# Designing a minibinder for an RNA-binding PUA-like domain

The target is the rRNA small subunit methyltransferase F RNA-binding PUA-like domain-containing protein from a Nitrospirota bacterium.

Target sequence: MLRQADPHIVLNYLSERFEIPPEPFKGYIFFETGRSIWMITSTTADPIVIKSIKMKRIEFPGIRILRKVGRHLKPTTYALQLFGHQASKHTVELSRQELTELLERGFIERANPSWQDGYIIAFYKGTVLGCLLYRGGRLKHQFPRGRTVALVKSGLY

Starting binder sequence: DRRRIRLRLQYREAYIALKNNGLVSDSQEEEFKEVAKEFLDGPDFGGDPDDPGETFIFKMQERAREQ

Structure prediction before any mutation:
Amino acid sequence: MLRQADPHIVLNYLSERFEIPPEPFKGYIFFETGRSIWMITSTTADPIVIKSIKMKRIEFPGIRILRKVGRHLKPTTYALQLFGHQASKHTVELSRQELTELLERGFIERANPSWQDGYIIAFYKGTVLGCLLYRGGRLKHQFPRGRTVALVKSGLY
Amino acid sequence: DRRRIRLRLQYREAYIALKNNGLVSDSQEEEFKEVAKEFLDGPDFGGDPDDPGETFIFKMQERAREQ
């Protein structure tokens, strides 16, 4: 069931974990489902569109920004593609060698004394790839099976 | 169908967000329409089935870099 969410749930997590400022989220409304938090521009969420969603004439077209994983929040790749350039904490720039190893093995050995366990935003050639799970000196990915194809088709990799 | 309408609106939401964050320019609206049509009408390009827009974003960012 779709319910409007308190924006501070999203903004506090993103600012505390990644130091992403709140200004880029001006003009968005947030909604919550059992496993996800979504956002949509106020211009798209006009009364006619909201009524059509409630009457089940259209599916909710918001962007999933966070997933609820147990008691923790996980940013979606989609959210990080849109806002991850604003981050100044818990980020990593991967070399080509590191990206190759990550995609082949599922993880790389990489540590930073300033990192806390949890999600790290991964960049390659300045482009957001998504997030990686940092724990115990390793960065692991949970990328969908089509991610490599998408990177090749985009010309990035 | 209802899924196609949702996806079209989601791609538009993604384009608006890219534009608002300076990741694409206003002059790329026609390119957005072309890419969105390709994704709505073409084969599945992979990605997260729960968040199908991520490959669309990679493609839009490629187009932005070429400008």

All structures and effects described here are predictions from a structural model, and none has been verified by experiment.

## 1. D51E and K59W

Q: The binder's loop residue D51 forms salt bridges with target R64 and R67, while K59, in its third helix, only grazes target K153. What happens with D51E and K59W?

A: The predicted effect is neutral, so the starting design remains the baseline. E51 keeps the bridge to R64 but loses R67, and W59 lies against target K153 and S154. A loss and a gain may cancel, or neither may matter much.

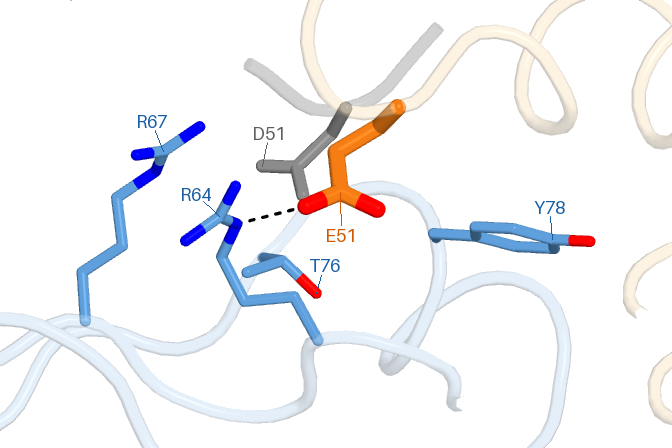
D51E beside target R64 and R67, with the old side chain in gray, the new one in orange and target residues in blue. Only one of the repeated predictions is pictured each time, with dashes for its possible hydrogen bonds; the text goes by what most predictions agree on, which may be fewer bonds.

## 2. N21L

Q: N21, in the binder's first helix, rests against target F83. How does N21L fare?

A: The predicted effect is negative, and the change is dropped. L21 reaches target P24, L82 and F83, and binder I5 meets target I58, while binder L23 loses target H85. Leucine seems well matched to these nonpolar neighbors, so the contacts do not readily explain the result.

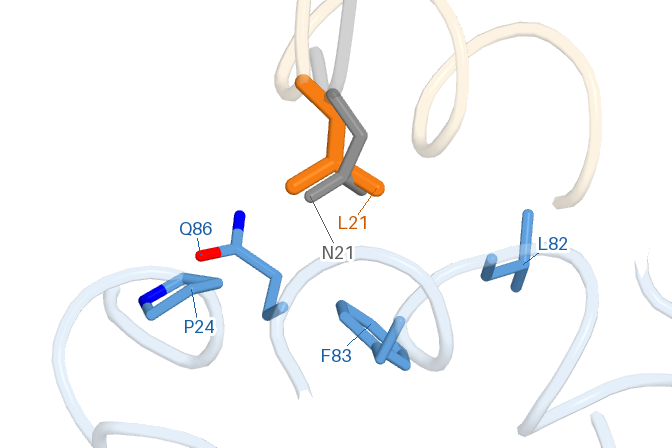
N21L near target P24, L82 and F83.

## 3. D50Q and E54H

Q: Binder D50, in the loop, has a salt bridge to target R67 and a backbone hydrogen bond to R64. E54, in the third helix, touches target T77, bonds to Q81 through its backbone and pairs with R147. What do D50Q and E54H do?

A: Their predicted effect is neutral, and the baseline stands. Q50 merely brushes R64, while H54 keeps the Q81 bond and leans on R147 without a salt bridge. Binder D51 also loses its bridge to R64. These charge pairs appear dispensable, perhaps because water competes for them.

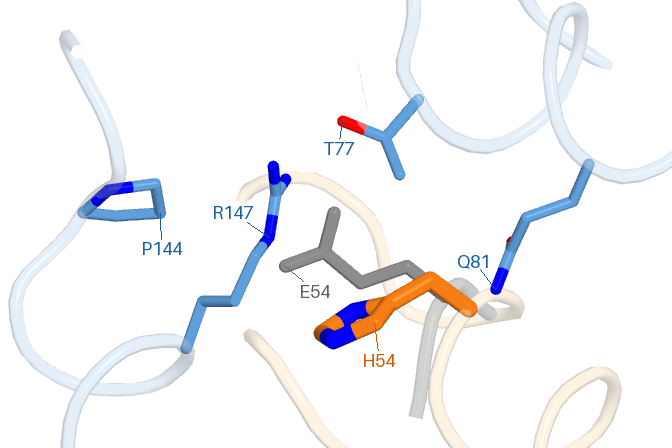
E54H with target T77, Q81 and R147.

## 4. L9D and R65A

Q: L9, in the binder's first helix, sits against target P61, and R65, in the third, hydrogen-bonds to the backbone of target S154. What follows from L9D and R65A?

A: The predicted effect is strongly negative, and both are discarded. The model cannot place this mutant reliably, so there are no new contacts to read. Aspartate offers proline little nonpolar surface and alanine cannot make arginine's hydrogen bond, but either change, or both, could be responsible.

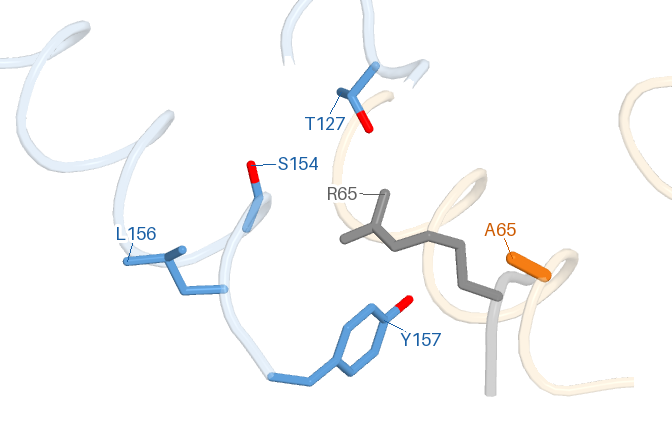
R65A near target S154, L156 and Y157.

## 5. E54D

Q: Binder E54 contacts target T77, Q81 and R147. What if E54D shortens it while keeping its charge?

A: The predicted effect is neutral, leaving the baseline as it is. D54 retains the Q81 bond and the R147 salt bridge but no longer reaches T77, and binder D51 loses its bridge to target R64. Having accepted histidine as well, position 54 looks tolerant, possibly because its bond to Q81 uses the backbone.

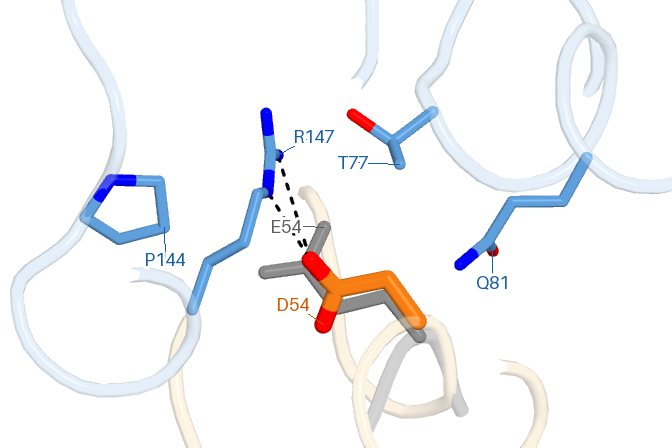
E54D with target T77, Q81 and R147.

## 6. L9K and G47F

Q: Binder L9 touches target P61, and the loop residue G47 skims target P144 and G146. How does a mutant with L9K and G47F do?

A: Here the predicted effect is strongly negative, and neither change is kept. No dependable binding arrangement emerges. Phenylalanine may crowd the target or restrict a loop that needs glycine's flexibility, and lysine may be unwelcome near the target's basic residues. The two cannot be separated.

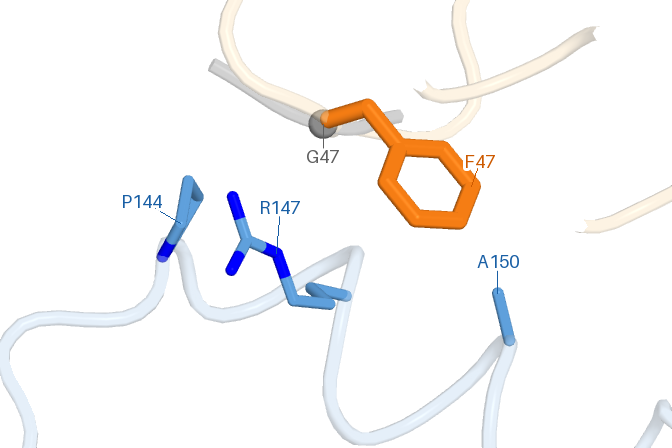
G47F near target P144, R147 and A150.

## 7. R2A and F45P

Q: At the start of the binder's first helix, R2 hydrogen-bonds to the backbone of target K56 and touches E59. In the loop, F45 makes glancing contact with target K153. What comes of R2A and F45P?

A: Together they have a neutral predicted effect, and the baseline holds. A2 only brushes target R57, I58 and E59, and P45 has no lasting target contact. Both original side chains probably contribute little.

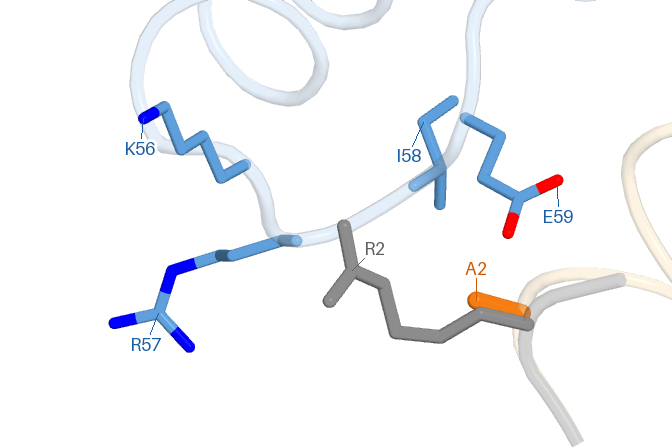
R2A beside target K56, R57, I58 and E59.

## 8. L9M and Q61K

Q: Binder L9 rests on target P61, while binder Q61, in the third helix, lightly touches target Q81, H85 and T127. What is the result of L9M and Q61K?

A: The predicted effect is neutral, so neither is adopted. M9 reaches target I58 as well as P61, and K61 hydrogen-bonds to the side chain and backbone of Q81. Meanwhile binder E54 loses its bond to Q81, and binder R6 loses target F60. The mutant may simply trade some contacts for others.

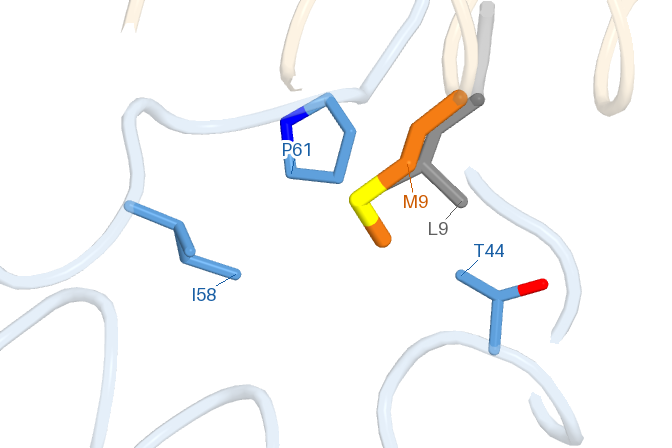
L9M near target I58 and P61.

## 9. R12H and E13N

Q: In the binder's first helix, R12 grazes target T44. E13 hydrogen-bonds to target T44 and to the backbone and side chain of T41, and also touches I63. What happens with R12H and E13N?

A: The predicted effect is negative, and the pair is rejected. The model finds no trustworthy placement for the binder. Asparagine is shorter than glutamate and uncharged, so it may fail to sustain the threonine network. That makes E13N the likelier cause, although R12H cannot be excluded.

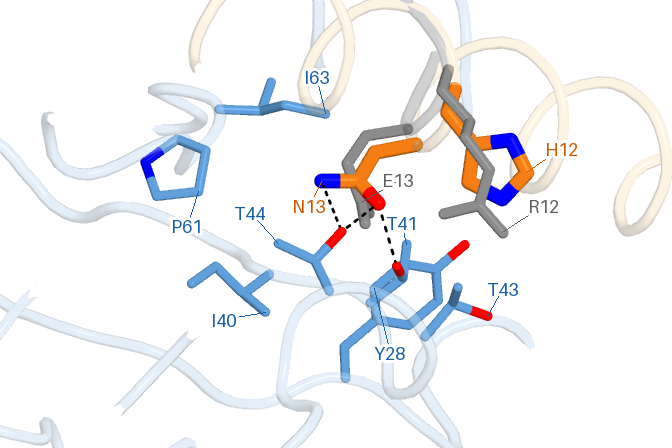
E13N and R12H near target T41, T43, T44 and I63.

## 10. G53M

Q: G53, in the binder's third helix, has only faint contact with target Y78. What does G53M do?

A: Its predicted effect is positive, and this mutant becomes the baseline. M53 lies against Y78, plausibly covering aromatic surface that glycine leaves open, and methionine also favors a helix more than glycine does. The gain comes even though binder R6, D48 and D50 lose contacts with target F60, P144 and R64, respectively.

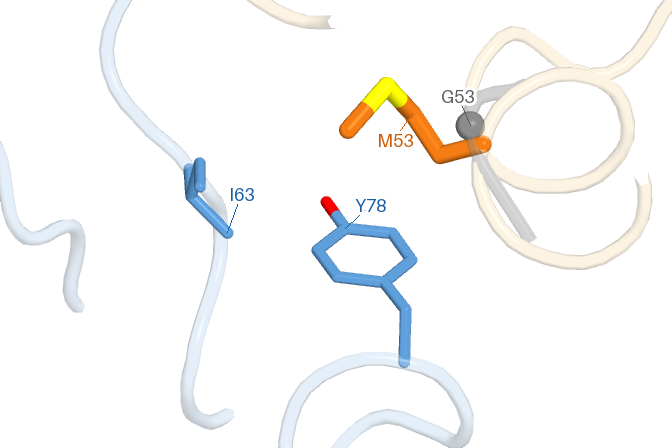
G53M beside target I63 and Y78.

## 11. L9E

Q: With M53 in place, binder L9 still touches target P61. How does L9E compare?

A: The predicted effect is neutral, and leucine stays. E9 also rests on P61, presumably through the nonpolar stem of its side chain. Elsewhere contacts shift, with binder T55 gaining target A150 and binder E13 losing target I63. Position 9 seems not to need a large hydrophobic residue, and negative charge alone is unlikely to explain mutant 4.

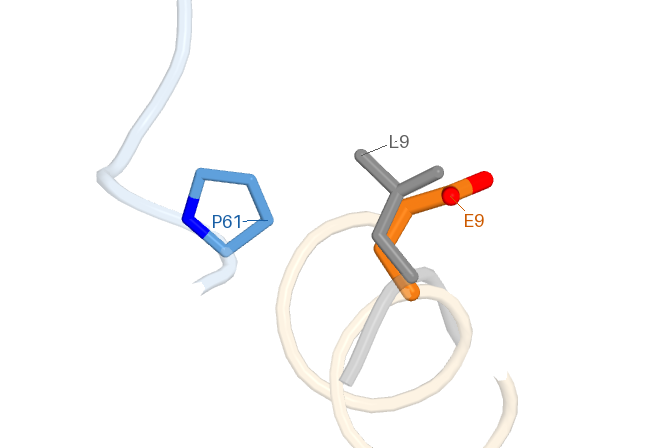
L9E beside target P61.

## 12. L9A and I57V

Q: Binder L9 contacts target P61, and I57, in the third helix, sits against target Y78, Q81 and L82. What happens when L9A and I57V shrink both?

A: The predicted effect is strongly positive, and both changes join M53 in a new baseline. A9 scarcely reaches P61, while V57 keeps Y78 and Q81 but gives up L82. Binder Q10, A14 and I16 gain contacts with target I63, Y78 and T41, respectively, though R2, R6 and N21 lose some. Less bulk may let the first helix settle more snugly, but neither change can be credited alone.

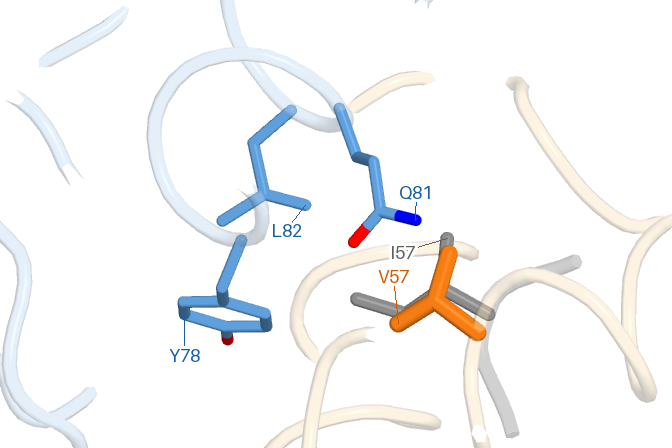
I57V with target Y78, Q81 and L82.

## 13. A17I and N20R

Q: In the binder's first helix, A17 touches target L82, and N20 brushes target Y28 and T41. What do A17I and N20R bring?

A: A strongly negative predicted effect follows, and neither is retained. I17 contacts target Y28, M39, T41 and L82, while R20 touches T41 and hydrogen-bonds to T43. However, binder I16 loses T41, R6 loses its salt bridge to target E59, and R2 loses its bond to target K56. The added bulk may displace the helix, so a richer set of local contacts need not mean a better fit.

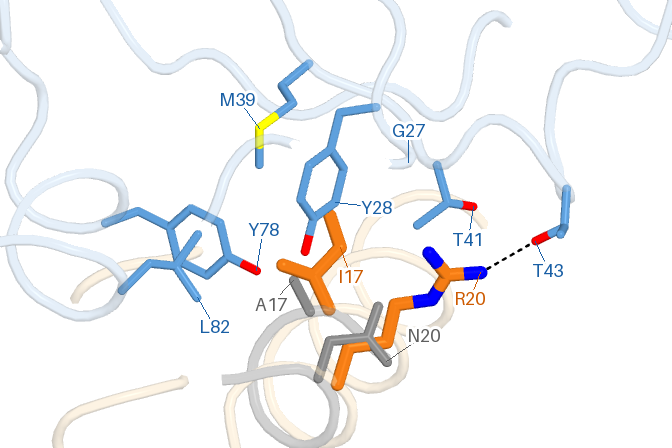
A17I and N20R near target Y28, M39, T41, T43 and L82.

## 14. N21L

Q: In the current baseline, binder N21 hydrogen-bonds to target Y28. How does N21L fare in this setting?

A: The predicted effect is strongly negative, so asparagine stays. L21 touches target L82 and F83 but cannot make that hydrogen bond. Binder I16, D50 and F58 also lose contacts with target T43, R64 and R147, respectively. The missing bond may explain why the penalty exceeds that of mutant 2, and both results suggest that this site suits a small polar side chain better than leucine.

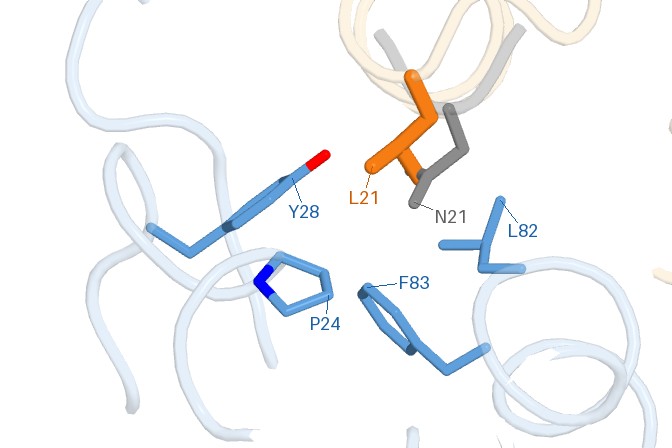
N21L near target Y28, L82 and F83.

## 15. A14I

Q: A14, in the binder's first helix, sits against target Y78. What is the effect of A14I?

A: The predicted effect is strongly negative, and alanine is kept. I14 contacts target I63 instead of Y78. Despite some gains elsewhere, binder E13 loses I63, and I16 loses target T41 and T43. The branched side chain probably needs more room than there is and pushes the helix out of position.

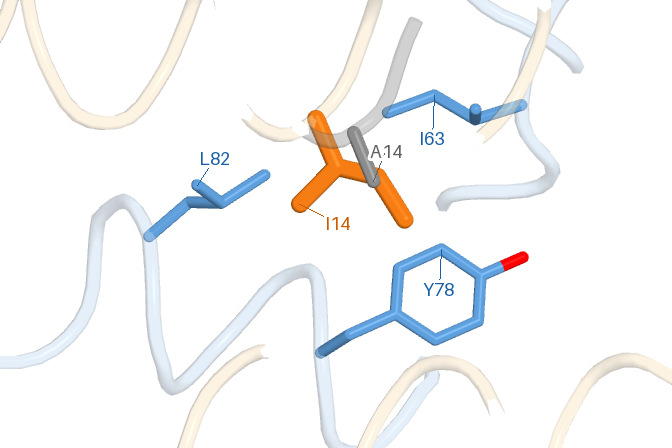
A14I among target I63, Y78 and L82.

## 16. A9L and P43L

Q: Binder A9 only grazes target P61, and P43, in the loop, has no consistent target contact. What happens with A9L and P43L?

A: For this pair the predicted effect is strongly negative, and the baseline is unchanged. L9 regains P61 and binder R2 regains target E59, while L43 remains clear of the target. Binder E13 loses target I63, and I16 loses target T41 and T43. This partly reverses the shifts in mutant 12, which suggests that a small residue 9 helps, but removing proline could also unsettle the loop.

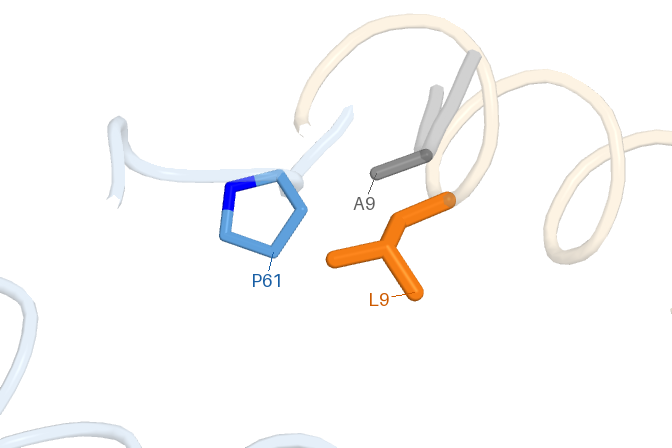
A9L beside target P61.

## What the target wants from a binder

The best design is mutant 12, which carries L9A, G53M and I57V. Its modelled interface is confident, and its predicted effect relative to the start is strongly positive.

Final binder sequence: DRRRIRLRAQYREAYIALKNNGLVSDSQEEEFKEVAKEFLDGPDFGGDPDDPMETFVFKMQERAREQ

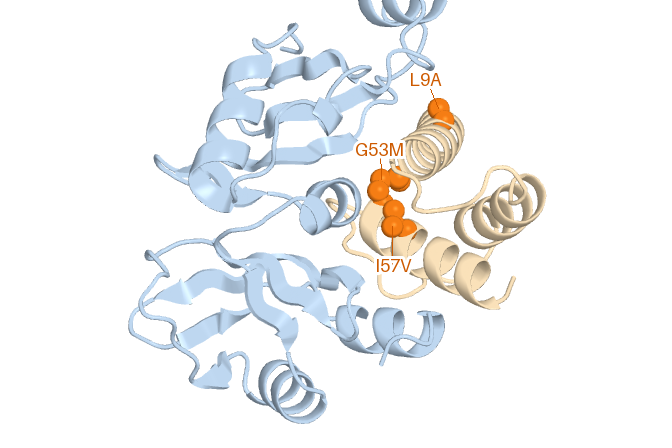
The final complex, with the target in pale blue, the binder in pale orange and the side chains that differ from the start as orange spheres.

The predictions favor a close fit against target I63, Y78 and L82. On the binder, this means methionine at 53 to cover I63 and Y78, a small alanine at 14, and alanine at 9 together with valine at 57. Binder A17 and L18 meet L82, and F58 lies against target T77, L129, R147 and L151, although L18 and F58 are never varied.

Among polar contacts, the predictions favor keeping binder E13 for target T41 and T44, and N21 for target Y28. Binder I16 against T41 and T43 accompanies the best fit, and every later mutant loses some of that contact. The salt bridges from binder 50, 51 and 54 appear more negotiable.

The predictions argue against isoleucine at 14, leucine at 21 and added bulk at 17 and 20 together. They also call for caution with R65A, G47F and P43L, each seen only alongside a change at 9. Overall, they favor filling open space near target Y78 while keeping the binder's first helix slim where it lies closest to the target.